Mutating a nanobody against a zinicin-like metallopeptidase

The target, a zinicin-like metallopeptidase from Actinomycetes: MWSRELANVDFLVEDVPPVPPRAETIPFSRLETEPGGRARIVVYRRPVEIRTKDTDETALLVHETVVEEVANLLGLEPESVDPES

The starting nanobody, numbered sequentially along its chain: QVQLVESGGGLVQAGASLRLSCAASGSISSLDITKGGWYRQAPGKQRELVAAIRMLRGETNYADSVKGRFTISRDRAKNMVYLQMNSLKPEDTAVYYCNFEYYIYDEKQDSWGQGTQVTVSS

Predicted starting complex, target first:
Amino acid sequence: MWSRELANVDFLVEDVPPVPPRAETIPFSRLETEPGGRARIVVYRRPVEIRTKDTDETALLVHETVVEEVANLLGLEPESVDPES
Amino acid sequence: QVQLVESGGGLVQAGASLRLSCAASGSISSLDITKGGWYRQAPGKQRELVAAIRMLRGETNYADSVKGRFTISRDRAKNMVYLQMNSLKPEDTAVYYCNFEYYIYDEKQDSWGQGTQVTVSS
């Protein structure tokens, strides 16, 4: 359904978020827009790794994180992007 | 910082059922809560694990004494865990405490509820 809308989205990984404010939560990702209408979803490795015990949990947390960013990019609710999650 | 509210305890006869609930409050994201659990402490005994659940995938772990009778579950959207206690025995009499493990930024924390009394009469 969303493959055309996502054709201009790059998915990247960085180790840690930039210097965060004194927030109670840590960002798992960020969304960037680039010239030409392209976007980047950057997932942070450290926050994900410390909260997960194995590869299966990591994959699920990354998936949920990406679904949220795609929903934000498209102006949708997360369940409209991935109703199964 | 994260406050937990337990409910659902009470006095029942052997063989009865009870359902405990625990809600985490505060500005904690469901993605920061890694594990939920129920512990119990009878008078004169050490606090012992009853059941635990990994919040993300729902993997469970039970004490041998409660397997087949108790079921832990969670609702990630509401930051809640539940304990369905069936076929209660007098030996299940204890104060039941919920516990959440979570992260504040990159530091692991945990919180405990105040406890709810479960009394099973023979």
């Amino acid at each position: 359904m969303w493959s055309r809308e996502l054709a201009n989205v790059d998915f990247l990984v960085e180790d840690v978020p930039p210097v965060p404010p004194r927030a109670e939560t840590i960002p798992f990702s960020r969304l960037e827009t680039e010239p030409g209408g392209r976007a980047r979803i950057v997932v942070y490795r450290r926050p994900v790794e410390i909260r997960t015990k194995d590869t299966d949990e990591t994959a699920l947390l990354v998936h949920e994180t990406v679904v949220e960013e795609v929903a934000n990019l498209l102006g949708l609710e997360p369940e409209s992007v991935d109703p199964e999650s | 910082q994260v406050q937990l509210v337990e409910s659902g305890g009470g006095l029942v006869q052997a063989g009865a059922s009870l359902r405990l609930s625990c809600a985490a409050s505060g500005s904690i994201s469901s993605l920061d809560i890694t594990k939920g659990g129920w512990y119990r402490q009878a008078p004169g005994k050490q606090r012992e694990l009853v059941a635990a659940i990994r919040m993300l995938r729902g993997e469970t772990n039970y004490a041998d004494s409660v397997k087949g009778r108790f079921t832990i579950s969670r609702d990630r959207a509401k930051n809640m865990v539940y304990l369905q206690m069936n076929s209660l025995k007098p030996e299940d009499t204890a104060v039941y405490y919920c516990n959440f493990e979570y992260y504040i930024y990159d530091e692991k924390q945990d919180s405990w509820g105040q406890g709810t009394q479960v009394t099973v009469s023979s």

All structures and outcomes here are computed rather than measured, so every verdict on binding is a prediction.

Problem: In the starting design, our first reference, the binder's E59 in CDR2 forms a salt bridge with target K53, while I104 in CDR3 only grazes target E24. What does E59K+I104Y do?

Solution: It brings a large predicted loss. The complex cannot be modelled with confidence, so there are no new contacts to read, and neither mutation can be singled out.

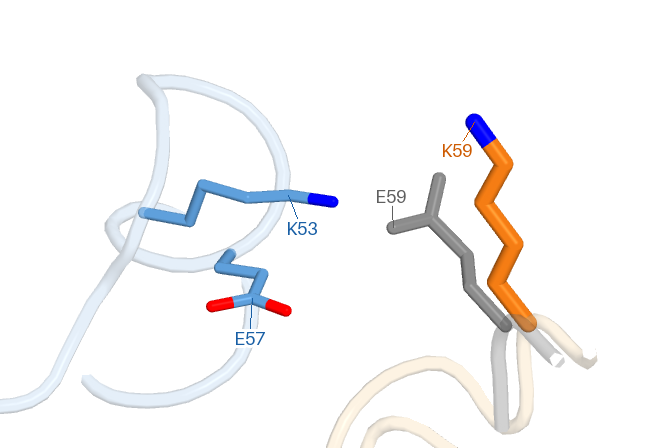
E59K near target K53 and E57, with the old side chain gray, the new one orange and target residues blue. Each close-up shows one of several predicted models, with close polar atoms joined by dashes; some don't hold up in repeat predictions, and the text doesn't count them.

Problem: The binder's L56, in CDR2, rests against target E57 and L61. What happens with L56W?

Solution: Predicted binding is about the same, and the reference stays. Tryptophan keeps those contacts and adds target L60, so there seems to be room for a big ring but little reward.

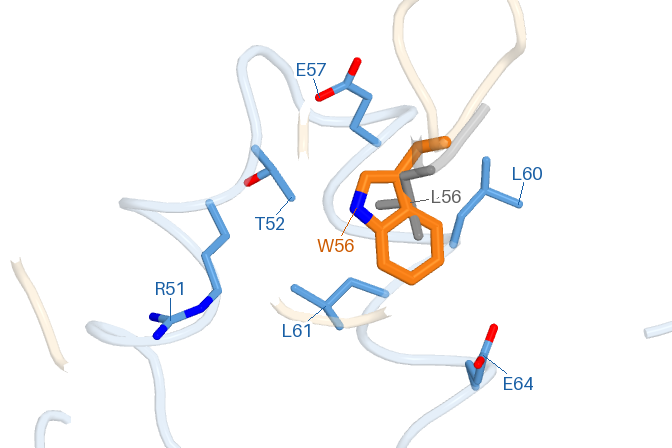
L56W with target E57, L60 and L61.

Problem: Besides pairing with target K53, the binder's E59 sits near the acidic target residues D54 and E57. How does E59K fare alone?

Solution: This is a predicted loss. The new lysine lies close to target K53, probably turning attraction into repulsion. The loss is smaller than with I104Y included, for reasons the contacts don't reveal.

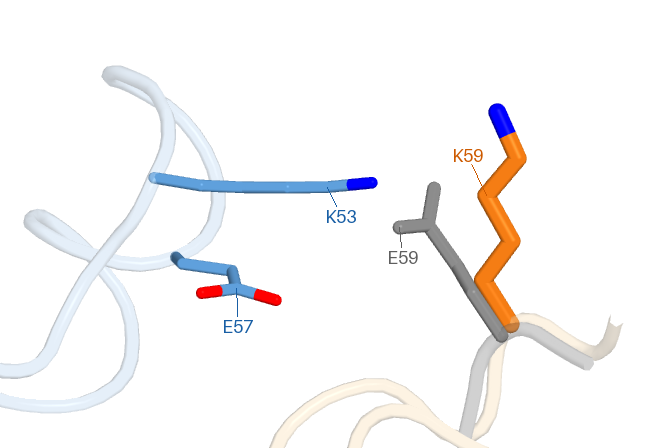
E59K beside target K53 and E57.

Problem: The binder's D106, in CDR3, just brushes target I50. Does D106E make a difference?

Solution: Little changes in the prediction, so aspartate stays. The longer glutamate lies against target I50 and forms a salt bridge with target R46. An exposed ion pair may gain little over contact with water.

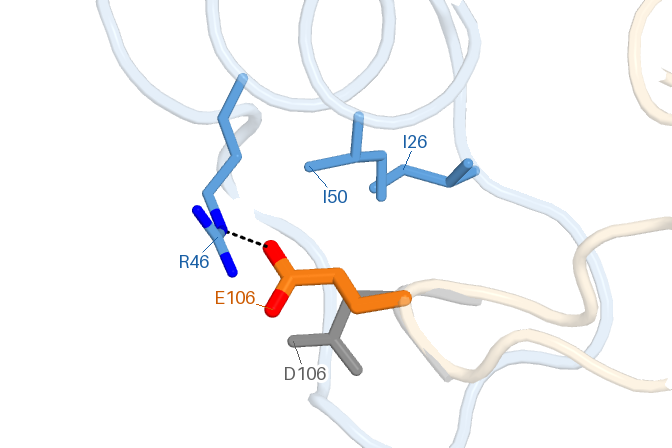
D106E with target I26, R46 and I50.

Problem: The binder's L56 still touches target E57 and L61. What about L56Y?

Solution: The result is a predicted loss. Tyrosine keeps both contacts and reaches target R51 and T52. Since the larger tryptophan is tolerated, size is an unlikely culprit; the hydroxyl may be poorly accommodated.

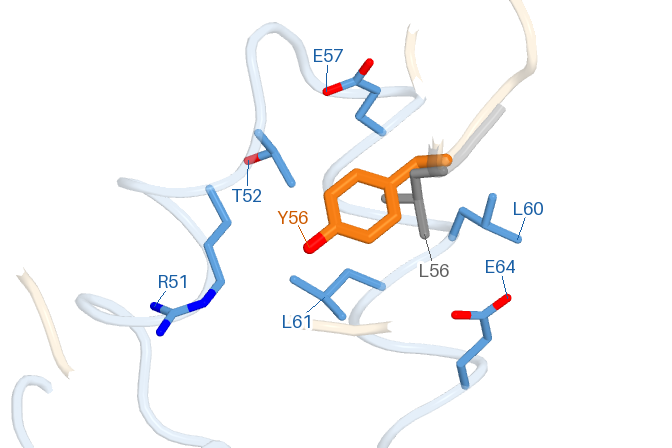
L56Y among target R51, T52, E57 and L61.

Problem: In CDR1, the binder's L31 lies against the hydrophobic target residues F28 and L61. What comes of L31R?

Solution: A predicted gain makes this mutant the reference. Arginine retains both contacts, extends to target E64 and hydrogen bonds to target T65. Its carbon stem likely does leucine's job while its charged tip suits the polar, acidic helix surface beyond.

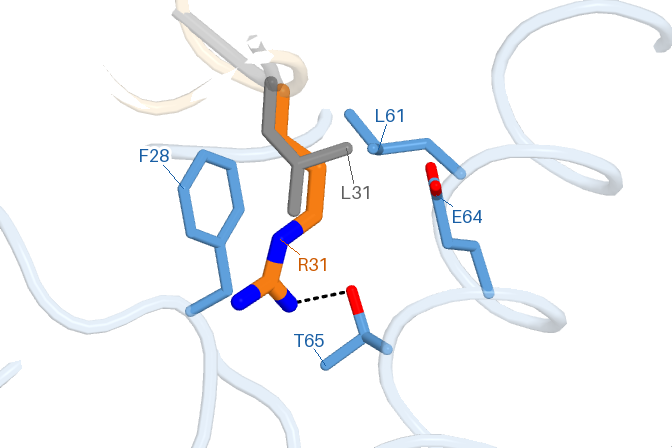
L31R with target F28, L61, E64 and T65.

Problem: The binder's R57, in CDR2, contacts target D56, E57 and L60, with a salt bridge to D56. Its Y105, in CDR3, touches target P21, A23 and I26 and hydrogen bonds with the A23 and R51 backbones. How does R57S+Y105Q compare?

Solution: The pair gives a predicted gain and is carried forward. Serine hardly reaches the target, while glutamine leans on target R22 and hydrogen bonds to its backbone. The binder's D106 now touches target I26 and forms a salt bridge with target R51. A better-seated CDR3 could be the reason, though neither mutation is isolated.

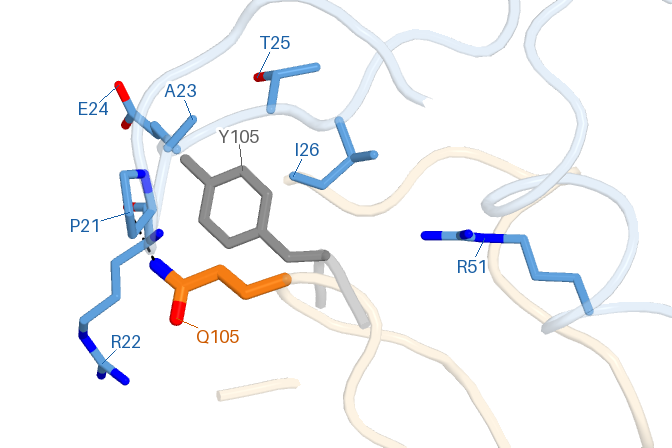
Y105Q along target P21, R22, A23 and I26.

Problem: The binder's Y103, in CDR3, lies against target I50 and R51 and hydrogen bonds to the I50 backbone. What is the effect of Y103A?

Solution: We see a predicted loss. Alanine keeps only the R51 contact, and the binder's D106 leaves target I26 and R51 for R46. Tyrosine probably both anchors the loop and helps position its neighbours.

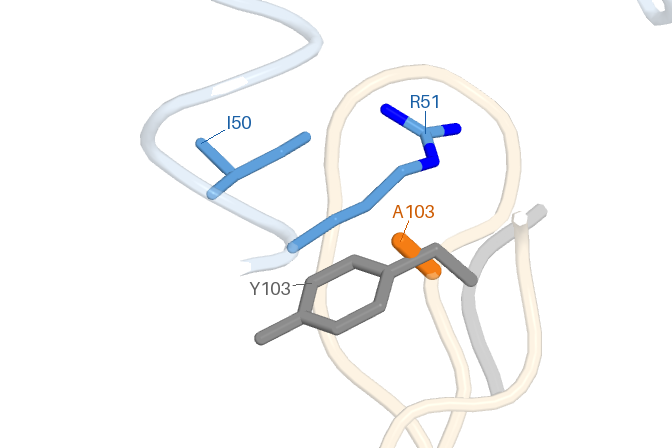
Y103A beside target I50 and R51.

Problem: The binder's D32, in CDR1, makes a salt bridge with target R51. How does D32N do?

Solution: It is a predicted tie, and the reference stands. Asparagine hydrogen bonds to the same arginine, suggesting that a neutral polar partner is enough here.

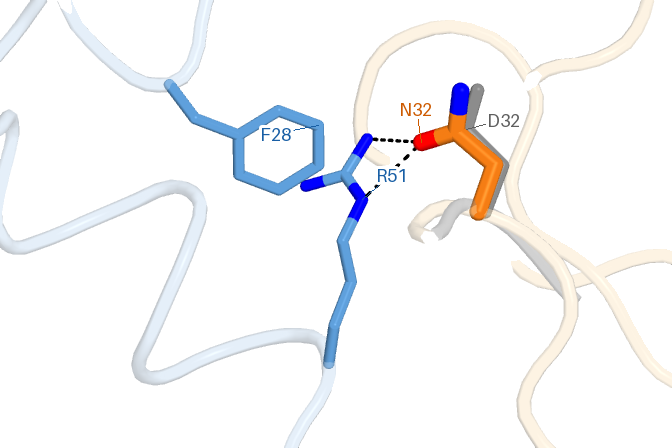
D32N with target F28 and R51.

Problem: The binder's S57 skims target E57 and L60, and its D106 touches target I26 and I50 while pairing with R51. Where does S57R+D106T lead?

Solution: It leads to a predicted loss. Arginine regains its salt bridge with target D56, but threonine keeps only the I50 contact, and the binder's Q105 shifts from target R22 to A23. Losing the acid's bridge to R51 is a plausible cause, though either mutation could contribute.

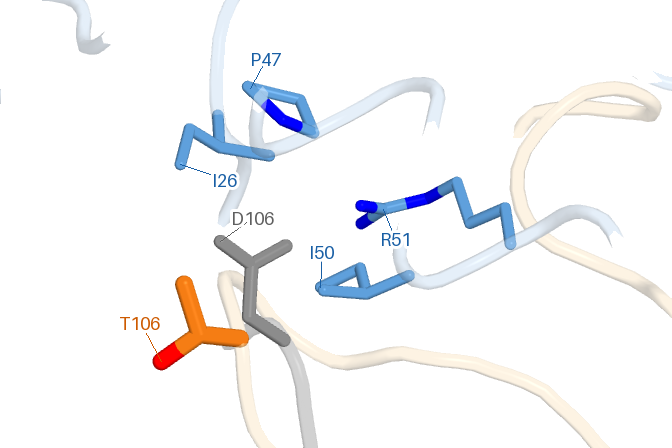
D106T near target I26, I50 and R51.

Problem: The binder's R31 contacts target F28, L61 and E64 and, in this model, forms a salt bridge with E68. Its D110, in CDR3, has no lasting target contact. What does R31L+D110E give?

Solution: The mutant shows a predicted loss. Leucine keeps F28, L61 and E64 but gives up E68, E110 stays away from the target, and CDR3 contacts shift. Given the earlier L31R result, removing arginine is the likelier cause.

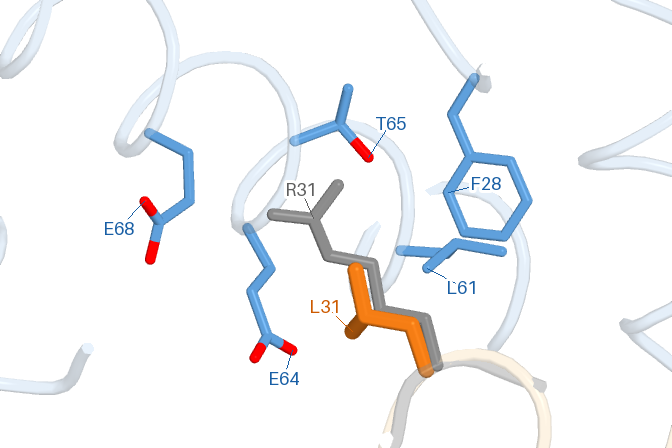
R31L with target F28, L61, E64 and E68.

Problem: The binder's S57 makes only glancing contact with target E57 and L60. Does S57L matter?

Solution: Predicted binding holds level, so serine remains. Leucine settles against target D56, E57 and L60, while the binder's R31 loses touch with target E64. Extra contact at this position appears to add little.

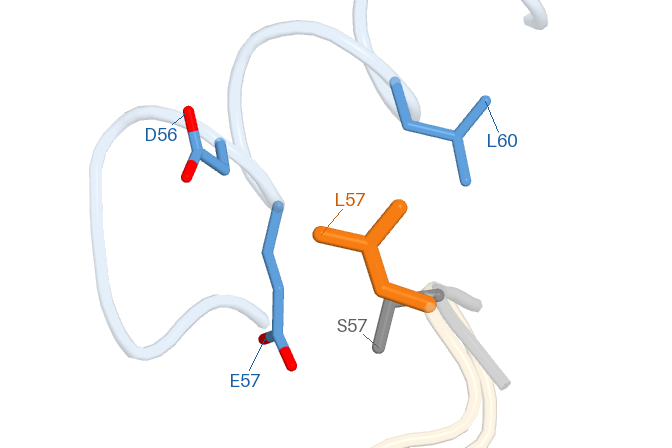
S57L beside target D56, E57 and L60.

Problem: The binder's L56 now contacts target E57, L60 and L61, next to the lightly engaged S57. What happens with L56R+S57F?

Solution: Together they produce a predicted loss. Arginine touches target L61 and forms a salt bridge with E64, while phenylalanine covers target E57, L60 and L61. The binder's R31 leaves L61 and E64 and ends up near the positive target R51. That displacement may outweigh the new contacts.

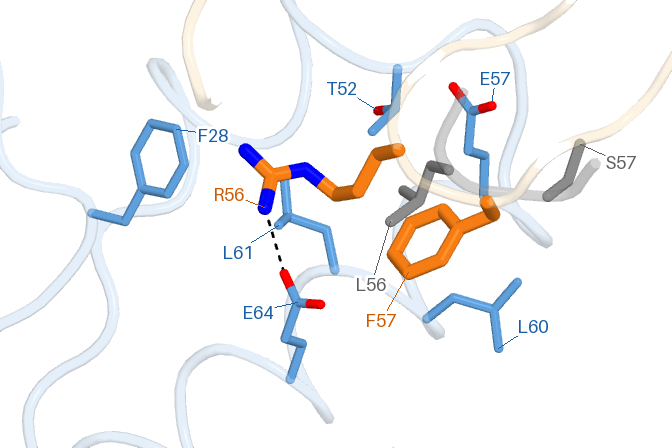
L56R+S57F with target E57, L60, L61 and E64.

Problem: The binder's T34, in CDR1, rests on target R51, and its L56 on target E57, L60 and L61. How does T34S+L56F turn out?

Solution: This is a predicted gain, and it becomes the reference. Serine largely withdraws from R51, while phenylalanine contacts target R51, T52, E57 and L61. Tyrosine touched the same residues, so the missing hydroxyl may matter, or serine may make room for the ring. The credit belongs to the pair.

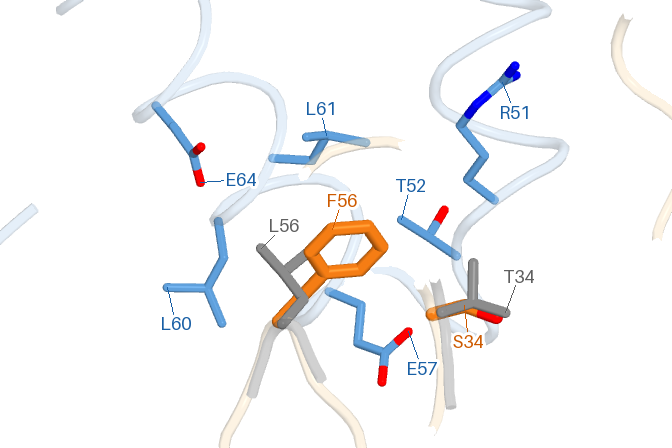
T34S+L56F among target R51, T52, E57 and L61.

Problem: The binder's R31 lies along target F28, L61 and E64 and hydrogen bonds to T65. What about R31K?

Solution: There is no clear predicted change, and arginine stays. Lysine touches the same residues and forms a salt bridge with target E68. Either long, positive side chain seems to fit.

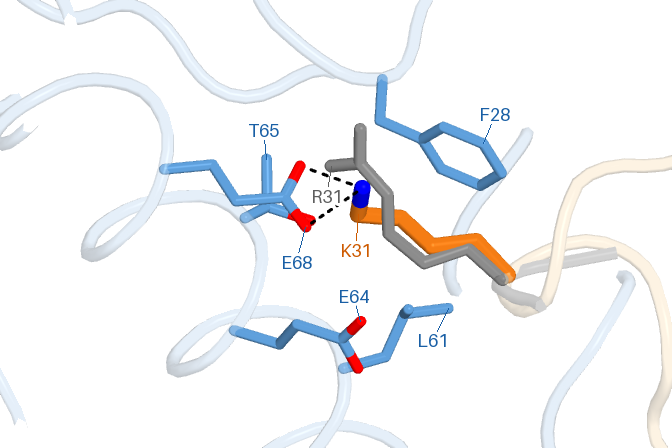
R31K with target F28, L61, T65 and E68.

Problem: The binder's S34 is scarcely in contact with target R51, while its D106 pairs with that arginine and touches target I26 and I50. What follows from S34E+D106Y?

Solution: A predicted loss follows. Glutamate meets R51 without forming a salt bridge. Tyrosine spreads over target I26, R46, P47 and I50, and the binder's Q105 lets go of target R22. As with D106T, the lost bridge to R51 is a suspect, but the mutation is not isolated.

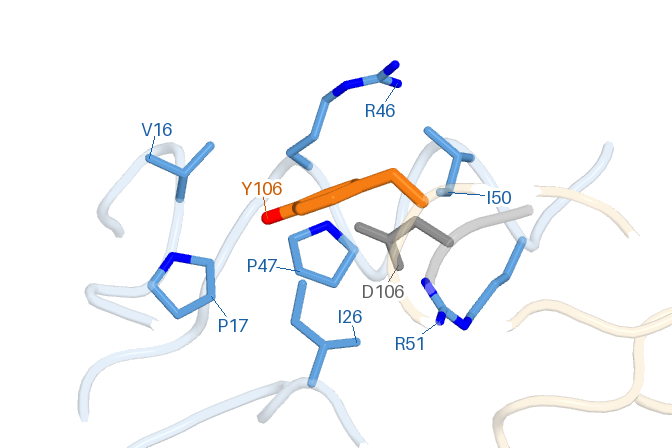
D106Y with target I26, R46, P47 and I50.

Problem: The binder's I104 has no persistent contact with the target. What does I104Y do alone?

Solution: The prediction is essentially unchanged, and isoleucine stays. Tyrosine hydrogen bonds to target E24, a loop contact that may be too exposed to help much.

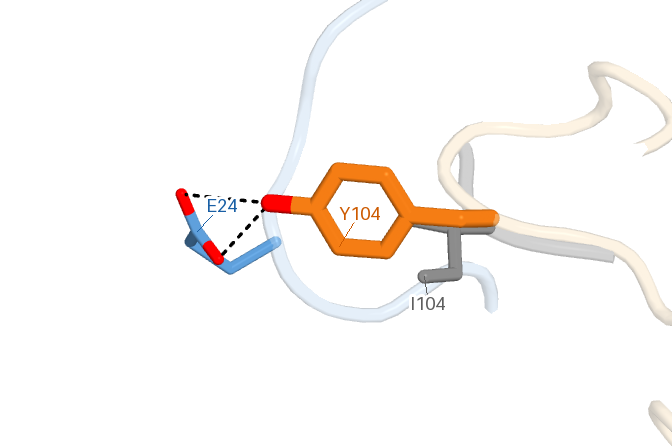
I104Y beside target E24.

The best design carries L31R+T34S+L56F+R57S+Y105Q. It shows a large predicted gain over the start, and its interface is modelled with confidence.

Its sequence: QVQLVESGGGLVQAGASLRLSCAASGSISSRDISKGGWYRQAPGKQRELVAAIRMFSGETNYADSVKGRFTISRDRAKNMVYLQMNSLKPEDTAVYYCNFEYYIQDEKQDSWGQGTQVTVSS

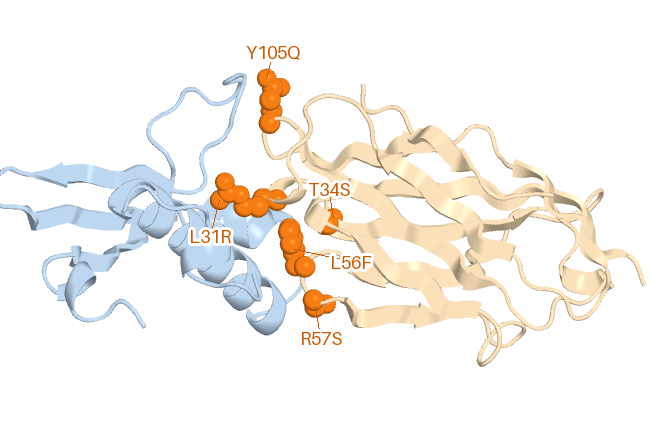
The final complex, with the target pale blue, the binder pale orange and side chains that differ from the start as orange spheres.

What does this target want? The predictions favor a long, positive side chain at binder position 31, crossing target F28 and L61 toward T65 and E68. Around target I50 and R51, they favor tyrosine at binder position 103, an acid or amide at 32, and probably an acid at 106. Binder E59 should keep its pairing with target K53. Binder R54 and the framework's R76 form salt bridges with target E57 and E64, though neither was varied.

Phenylalanine at binder position 56 is favored together with serine at 34, and glutamine at 105, bonded to the target's loop backbone, together with serine at 57. The predictions argue against lysine at 59, alanine at 103, tyrosine at 56, and combinations that displace binder R31 or remove the acid at 106. Added contact alone, as with tryptophan at 56, leucine at 57 or tyrosine at 104, brings no clear predicted gain.